# Mutating an antibody Fv against a ribonuclease P protein

The target is the protein component of Sulfobacillus ribonuclease P, the enzyme that trims the 5′ ends of precursor tRNAs.

Target sequence: MKHPVRLKKRAEFGAVIRRGRRFGDRLLVLFILPQSQAAVRIGFTAQRAVGGAVERNRVKRRLRAAVQEMAEHIGECGDLVVMGKPEVADAPWNEVLGALKRVLRRAGCWKERE

Starting Fv: VH: QVQLQQPGTDLVKPGASVKLSCKASGYSIEYNHVHWVKQRPGQGLEWIGNIFAENGKTNQNEKFKNKATLTVDKSSSTAYMHLSSLTSEDSAVYYCAIIDENGNYWGQGTTLTVSS VL: DIVMTQSQKFMSTSVGDRVSVTCKASQNVGSYVAWYQQKPGQSPKALIYSASYRYSGVPDRFTGSGSGTDFTLTISDVQSEDLTEYFCEQYYSSVETFGGGTKLEIK

Backbone model:
Amino acid sequence: MKHPVRLKKRAEFGAVIRRGRRFGDRLLVLFILPQSQAAVRIGFTAQRAVGGAVERNRVKRRLRAAVQEMAEHIGECGDLVVMGKPEVADAPWNEVLGALKRVLRRAGCWKERE
Amino acid sequence: QVQLQQPGTDLVKPGASVKLSCKASGYSIEYNHVHWVKQRPGQGLEWIGNIFAENGKTNQNEKFKNKATLTVDKSSSTAYMHLSSLTSEDSAVYYCAIIDENGNYWGQGTTLTVSS
Amino acid sequence: DIVMTQSQKFMSTSVGDRVSVTCKASQNVGSYVAWYQQKPGQSPKALIYSASYRYSGVPDRFTGSGSGTDFTLTISDVQSEDLTEYFCEQYYSSVETFGGGTKLEIK
């Protein structure tokens, strides 16, 4: 997977948050709503407590980059939304990747390579 | 085990206001939407709105925009719906619910009677 | 608002039959549809989410299907406790809506 498929519609993004399973970590929350065996689609958001638009956009970009780095490990589990908490803005990169891996494993969405 | 506790009945006069409560136990509601649903006697289900407990953001049916106000107290895991300017049309059972793919949890409903 | 239409208010069936309850959305809602069962005097109980996924504890005789605008709840081998009311619901929109309901009755 060269890049994640984005959730295309705001309504679909909202439905995942409202009805999906949720997996919390210190740095982020993962929401998952199962779909048929289609490509994984991923959306990104930040808690209001992260700050203004500049900080929220920075957090979303960090999370997007983390997902892109781990893309080959993300299984077919439906639609995903990753919500960043304030703590993710200043967390070391290894901790951001670790948080994402932990929630994906707990959700049954993590694939080991090889 | 998740339980949503609602008062069983409330009797109020026309023109008054009432605040209905929905207390969750056995589950943190922080990253959940709490939904409110109206059902008049012998009628179907009518979605009123929801509230995201983490930030208090609401989505509401426009029909209830000036009737219902949704709030949540995260520390007590309690959602509230304030109904104003009550009329006989507001007499109904009001449910709260938390619904996600792990499970669906409904309160037993509060039967509100508005009598003249 | 997205209107969810259950065209049959009442349907007659017998224990052991297969019955299908239908629901039409006024616009494309993808697979963002749930089905609920409600017995008299009780809270609703969700049976199906994402059009076709059963909640834990829901018997496998309940099957959901459809996407877009046309949705079906099928009950195979109907049991006496299944003779009650069913609602569809869309949650594609942030303003969610229920169908009007379908009551299954003994033939």
């Amino acid at each position: 997977m060269k890049h994640p498929v984005r959730l295309k519609k705001r309504a679909e993004f909202g439905a995942v948050i409202r009805r999906g399973r949720r997996f919390g970590d210190r740095l982020l929350v993962l929401f998952i709503l199962p779909q048929s065996q289609a490509a994984v689609r991923i959306g990104f958001t930040a808690q209001r407590a992260v700050g203004g638009a500049v900080e929220r956009n920075r957090v979303k970009r960090r999370l997007r980059a983390a997902v892109q780095e781990m893309a080959e490990h993300i299984g077919e589990c439906g639609d995903l939304v990753v919500m960043g908490k304030p703590e993710v803005a200043d967390a070391p990169w290894n901790e951001v990747l670790g948080a994402l891996k932990r929630v994906l494993r707990r959700a049954g969405c993590w694939k080991e390579r090889e | 085990q998740v339980q949503l506790q609602q008062p069983g009945t409330d009797l109020v006069k026309p023109g008054a206001s009432v605040k209905l409560s929905c207390k969750a136990s056995g589950y943190s509601i922080e990253y959940n939407h709490v939904h409110w649903v109206k059902q008049r006697p012998g009628q179907g289900l009518e979605w009123i709105g929801n509230i995201f407990a983490e930030n208090g953001k609401t989505n509401q049916n426009e029909k209830f925009k000036n009737k219902a106000t949704l709030t949540v107290d995260k520390s007590s895991s309690t959602a509230y719906m304030h109904l104003s300017s009550l009329t006989s049309e507001d007499s109904a059972v009001y449910y709260c619910a938390i619904i996600d793919e792990n499970g669906n949890y409904w309160g037993q409903g509060t039967t509100l009677t508005v009598s003249s | 608002d997205i209107v969810m239409t259950q065209s049959q208010k009442f349907m007659s069936t017998s224990v052991g039959d297969r019955v299908s309850v239908t629901c039409k959305a006024s616009q494309n809602v993808g697979s963002y549809v749930a089905w609920y069962q409600q017995k008299p005097g009780q809270s609703p109980k969700a049976l199906i989410y994402s059009a076709s996924y059963r909640y834990s504890g829901v018997p496998d005789r309940f099957t959901g299907s459809g996407s877009g605008t046309d949705f079906t709840l099928t009950i195979s081998d109907v049991q006496s406790e299944d003779l009650t009311e069913y609602f569809c619901e869309q949650y594609y929109s942030s303003v969610e809506t229920f169908g009007g309901g379908t009551k299954l009755e003994i033939k």

The site centers on an arginine-rich stretch, running from a helix bearing Ala15, Ile17, Arg18 and Arg19 into a strand bearing Arg21 and Arg22. Leu33, Pro34, Gln47 and Met83 lie nearby. Binder residues are labeled HC (heavy chain) or LC (light chain), and unlabeled residues are the target's. Numbering is sequential along each chain.

All structures and binding effects here are model predictions, so experiments could disagree. Each trial mutates the working design, the best so far, and is compared with it.

## Trial 1: HC H35Y

With HC H35Y, the modelled interface deteriorates sharply. HC His35 in CDR-H1 only grazes Arg19, yet the tyrosine variant finds no reliable pose. The larger ring may not fit there.

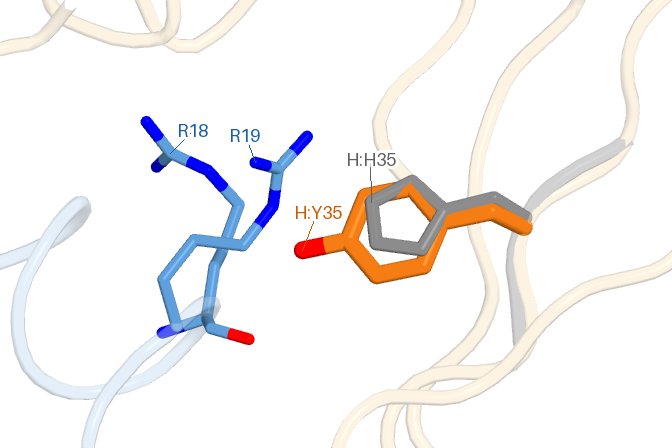
HC H35Y near Arg18 and Arg19, with the old side chain gray, the new one orange and target residues blue. These views use one predicted model apiece and draw its polar contacts as dashes; a bond that most other predictions lack is treated as absent in the text.

## Trial 2: HC D100N

HC D100N is a predicted gain and joins the working design. This CDR-H3 residue trades a salt bridge with Arg22 for packing against Arg19. Elsewhere, HC Asn55 picks up Arg48, while LC Tyr53 lets go of Gln35. The contacts leave the cause unclear, but the salt bridge appears dispensable.

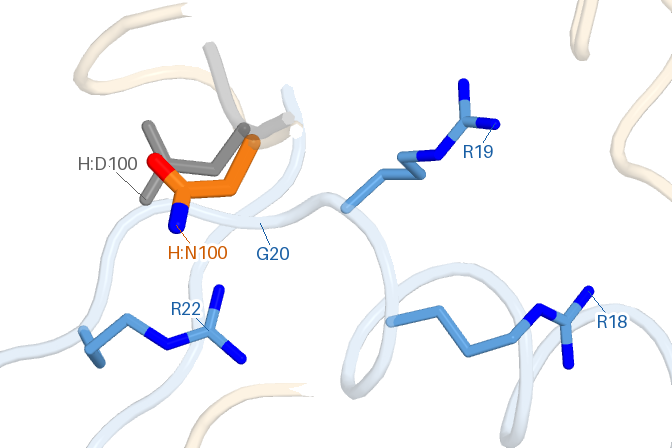
HC D100N with Arg18, Arg19, Gly20 and Arg22.

## Trial 3: HC E54Y

HC E54Y is predicted to weaken binding greatly. Both side chains pack against Gln47 from CDR-H2, and the variant even adds contacts elsewhere, from HC Asn102 to Arg21 and LC Tyr53 to Gln35. That does not explain the loss, though glutamate's charge may suit neighboring Arg48.

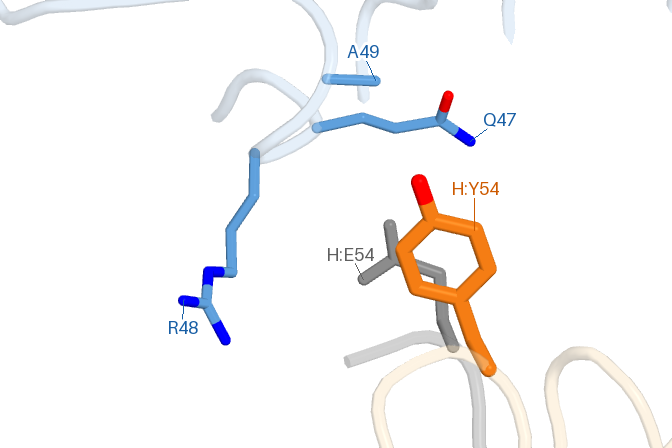
HC E54Y beside Gln47, Arg48 and Ala49.

## Trial 4: LC Y32S

LC Y32S is expected to hurt badly. In CDR-L1, LC Tyr32 lies against Glu12, Ala15, Leu33 and Gln35 and hydrogen bonds to Arg41 and Asp79. Serine leaves the complex without a dependable pose, probably because it is too short to span that surface.

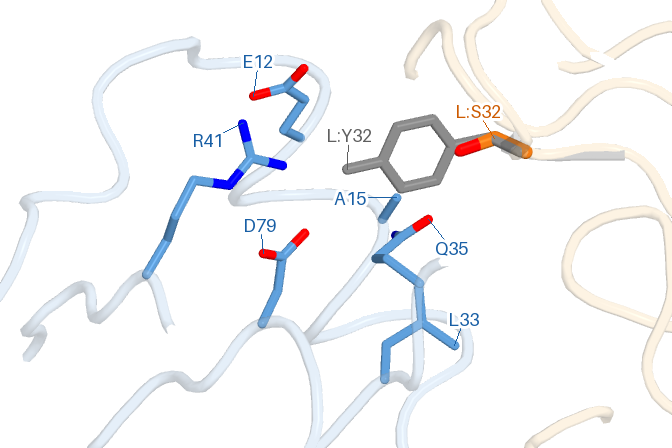
LC Y32S among Glu12, Ala15, Leu33, Gln35, Arg41 and Asp79.

## Trial 5: LC Y92N

A large predicted loss follows LC Y92N. The CDR-L3 tyrosine rests on Ala11, and with asparagine the binding mode becomes uncertain. A small polar amide is presumably a poorer cover for alanine's methyl group.

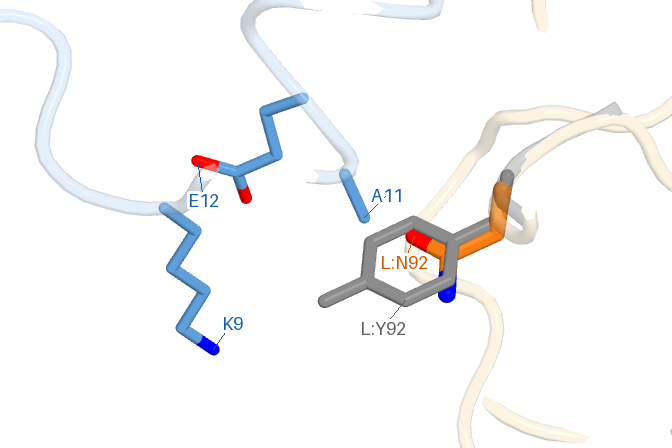
LC Y92N near Lys9, Ala11 and Glu12.

## Trial 6: HC H33R

HC H33R is predicted to be very damaging. HC His33 in CDR-H1 packs against Ile17 and Arg18, whereas the variant has no convincing placement. A long, positive side chain beside Arg18 likely brings both crowding and repulsion.

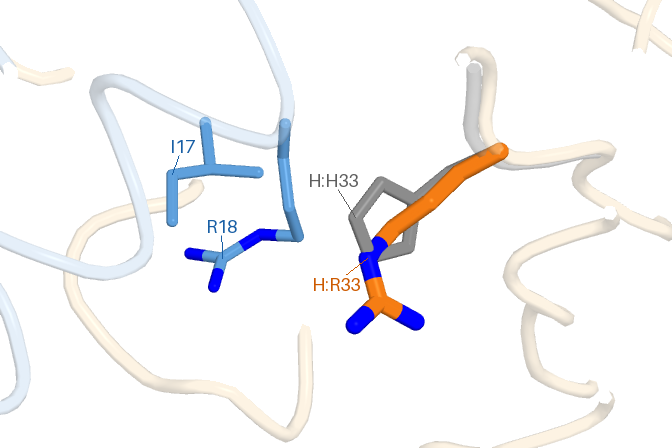
HC H33R beside Ile17 and Arg18.

## Trial 7: LC Y91R

The modelled interface deteriorates severely with LC Y91R. LC Tyr91 in CDR-L3 packs on Arg19 and hydrogen bonds to Arg18 through its own backbone. No trustworthy pose emerges with arginine, which removes the ring and adds positive charge to an already basic spot.

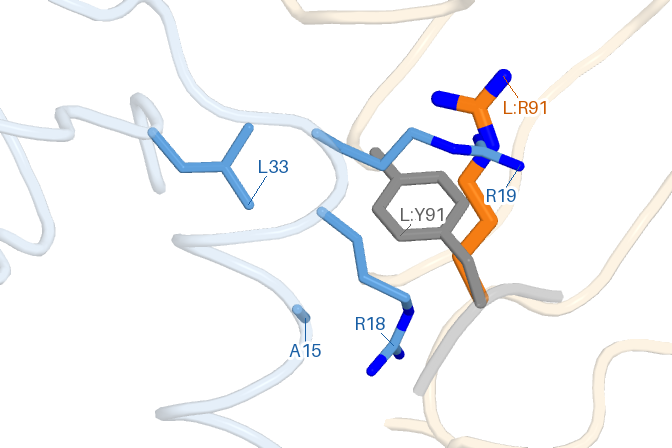
LC Y91R with Ala15, Arg18, Arg19 and Leu33.

## Trial 8: HC F52L

HC F52L brings a large predicted loss. HC Phe52 in CDR-H2 covers the hydrophobic side chains of Ile17 and Met83. Leucine is also nonpolar but gives no settled pose, suggesting that the ring's reach or flat shape matters.

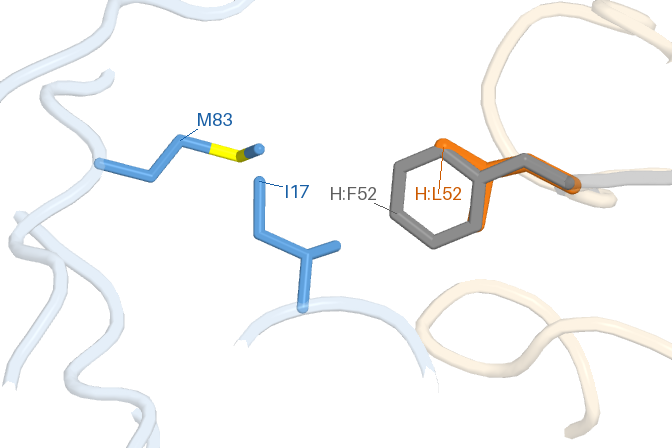
HC F52L next to Ile17 and Met83.

## Trial 9: HC I99A

HC I99A is expected to hurt. The CDR-H3 isoleucine packs against Arg19, which alanine scarcely reaches. LC Tyr92 gains a backbone hydrogen bond to Arg18, but this apparently cannot make up for the lost packing.

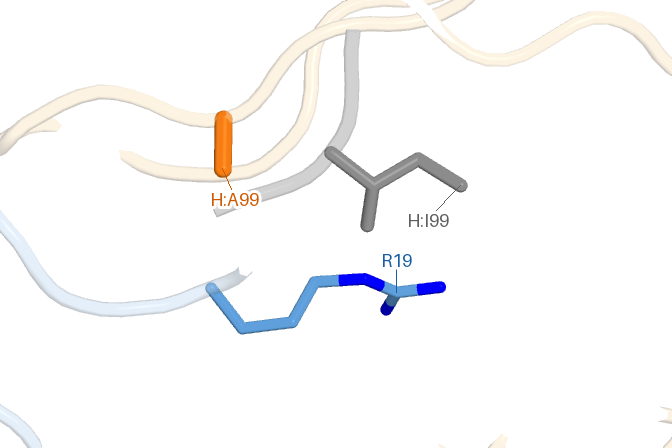
HC I99A beside Arg19.

## Trial 10: LC Y91D

LC Y91D is predicted to weaken binding severely. The tyrosine's contacts with Arg18 and Arg19 vanish as the Fv adopts a different pose, with aspartate packing and hydrogen bonding at Met1 and Lys2. Since both charges fare poorly here, the missing ring is the likelier explanation.

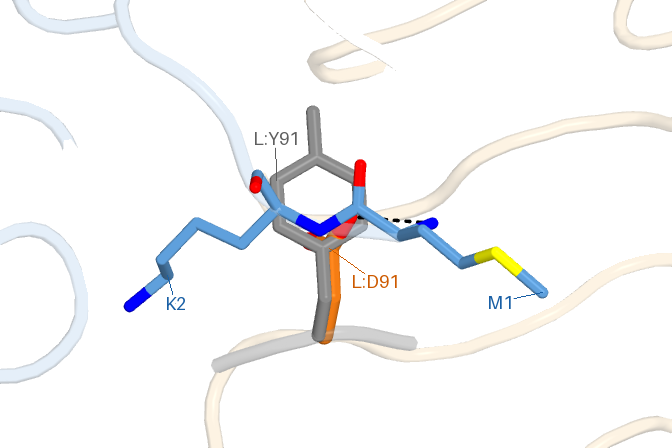
LC Y91D with Met1 and Lys2.

## Trial 11: LC Y32N

LC Y32N is expected to do major harm. The tyrosine's broad contact around Ala15 and Leu33, and its hydrogen bonds to Arg41 and Asp79, give way to an unreliable pose. As with serine, polarity seems no substitute for a large ring.

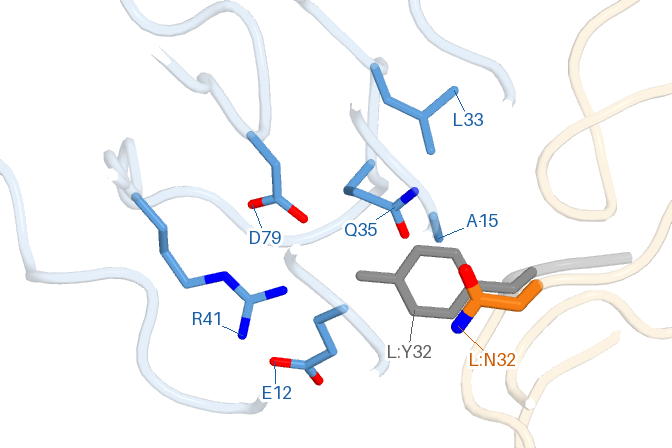
LC Y32N among Glu12, Ala15, Leu33, Gln35, Arg41 and Asp79.

## Trial 12: HC F52P

Under HC F52P, the modelled interface deteriorates greatly. Proline makes no consistent target contact where phenylalanine covers Ile17 and Met83. HC Tyr31 also loses Met83 while gaining packing on Arg22, and HC Asn55 loses Arg48. Like leucine, proline probably cannot fill the ring's place, and it may also distort the loop.

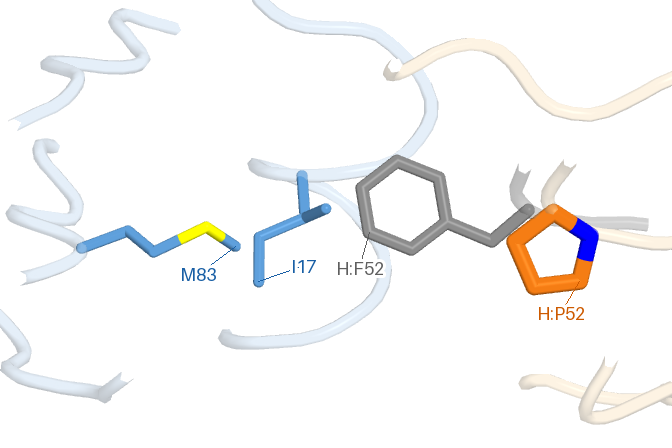
HC F52P next to Ile17 and Met83.

## Trial 13: LC Y91F

LC Y91F is predicted to be advantageous, and the working design takes it on. Phenylalanine keeps the packing on Arg19 and the backbone hydrogen bond to Arg18, and adds packing on Ala15. Only the hydroxyl is removed, so this spot seems to prefer a fully nonpolar ring.

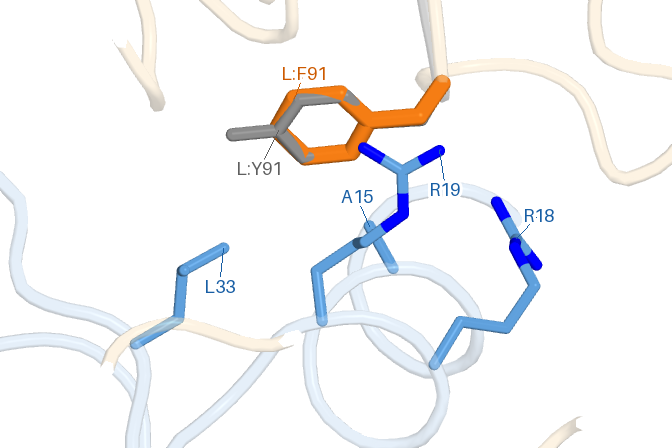
LC Y91F with Ala15, Arg18, Arg19 and Leu33.

## Trial 14: HC E54Y

On the updated working design, HC E54Y is again a large predicted loss. HC Glu54 now hydrogen bonds to the backbone of Arg48 as well as packing on Gln47, and the variant has no credible pose. Both trials are consistent with a flexible acid suiting this edge better than a bulky ring.

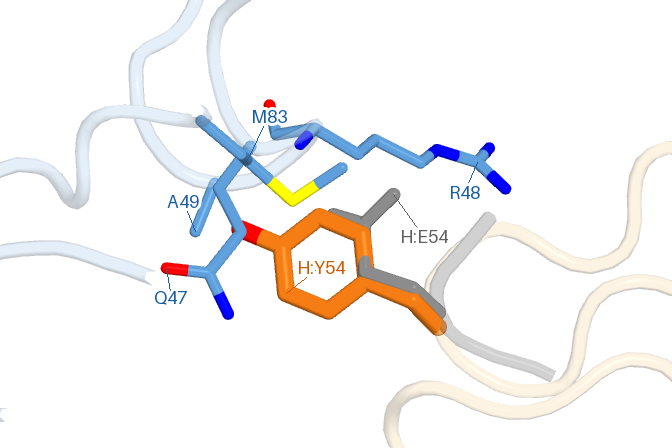
HC E54Y near Gln47, Arg48, Ala49 and Met83.

## Trial 15: LC S93E

LC S93E is predicted to be tolerated, with essentially no change, and is not carried forward. Either residue hydrogen bonds to Arg18 through the CDR-L3 backbone. Glutamate forms no salt bridge, which may be why its charge adds nothing.

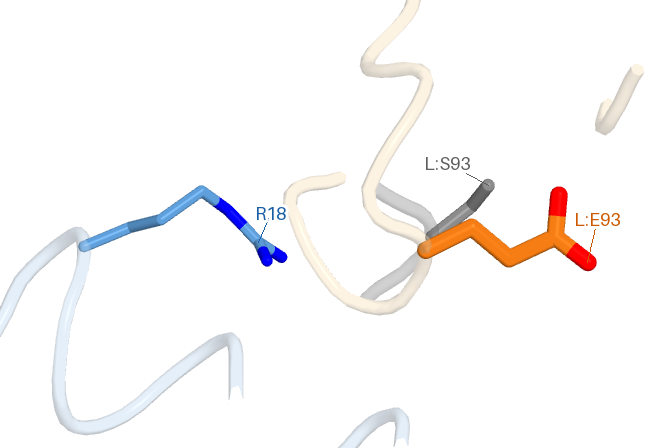
LC S93E beside Arg18.

## Trial 16: HC E101L

With HC E101L the modelled interface improves, and the mutation is kept. This CDR-H3 position retains its backbone-to-backbone hydrogen bond with Arg19 and its packing on Arg21 and Pro34. Leucine gives up the salt bridge to Arg21, but adds packing on Gly20 and a backbone hydrogen bond to Arg21.

Elsewhere, HC Asn102 takes up packing on Arg22 as HC Asn32 loses that residue, and LC Tyr53 leaves Pro34. A closer nonpolar fit plausibly outweighs the lost ion pair.

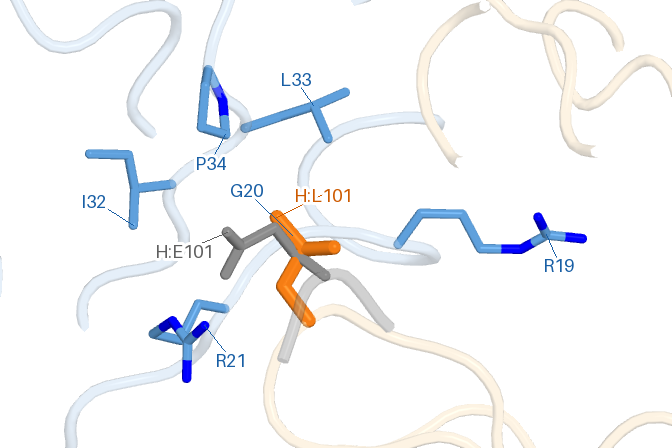
HC E101L with Arg19, Gly20, Arg21, Ile32, Leu33 and Pro34.

## Trial 17: LC F91N

LC F91N is expected to hurt a great deal. Phenylalanine packs on Ala15 and Arg19 and holds Arg18 through its backbone, while asparagine yields no well-defined pose. Together with the arginine and aspartate results, this points to a need for an aromatic ring.

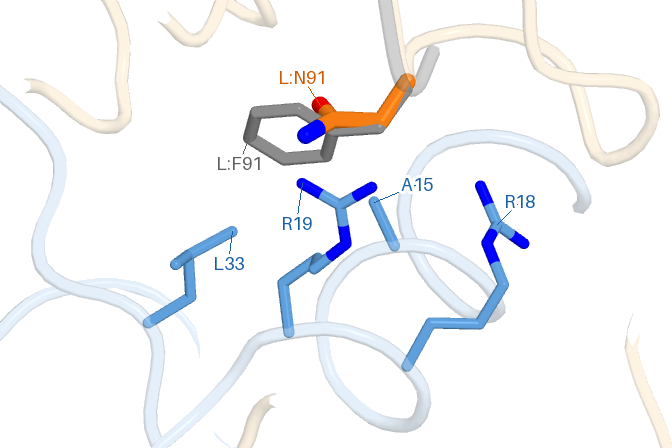
LC F91N with Ala15, Arg18, Arg19 and Leu33.

## The resulting design

The best design carries HC D100N/E101L and LC Y91F. Its modelled interface is far better than the starting one and is predicted with confidence.

Final Fv: VH: QVQLQQPGTDLVKPGASVKLSCKASGYSIEYNHVHWVKQRPGQGLEWIGNIFAENGKTNQNEKFKNKATLTVDKSSSTAYMHLSSLTSEDSAVYYCAIINLNGNYWGQGTTLTVSS VL: DIVMTQSQKFMSTSVGDRVSVTCKASQNVGSYVAWYQQKPGQSPKALIYSASYRYSGVPDRFTGSGSGTDFTLTISDVQSEDLTEYFCEQFYSSVETFGGGTKLEIK

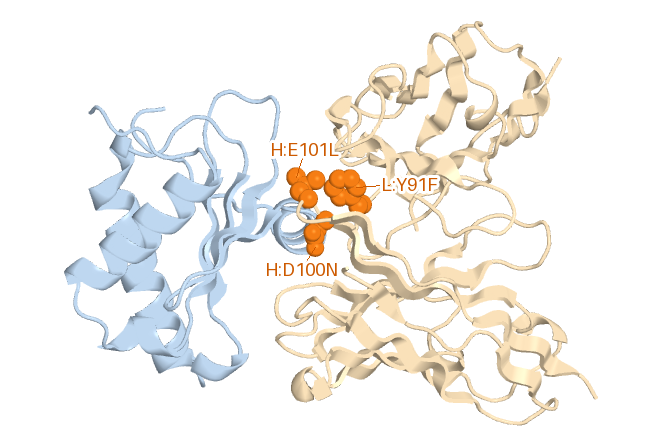
The whole final complex, with the target pale blue, the binder pale orange and side chains that differ from the start as orange spheres.

## What this target wants from a binder

The predictions favor rings against the helix and its neighbors: HC Phe52 on Ile17 and Met83, HC His33 on Ile17 and Arg18, LC Tyr32 on Ala15 and Leu33, LC Tyr92 on Ala11, and LC Phe91 on Ala15 and Arg19. At LC position 91, phenylalanine is preferred to tyrosine.

Although the site is basic, the predictions favor acids only in certain places. LC Glu89 pairs with Arg19 and LC Glu96 with Arg18 and Arg19, though neither is tested by mutation, and HC Glu54 does better than tyrosine beside Gln47 and Arg48. In CDR-H3, neutral side chains are favored: isoleucine over alanine at HC 99, asparagine at HC 100 against Arg19 and Arg22, and leucine at HC 101 against Gly20, Arg21 and Pro34.

The predicted pitfalls are replacing those rings with smaller or charged side chains, placing arginine beside Arg18 and Arg19, and introducing tyrosine at HC 35 or HC 54.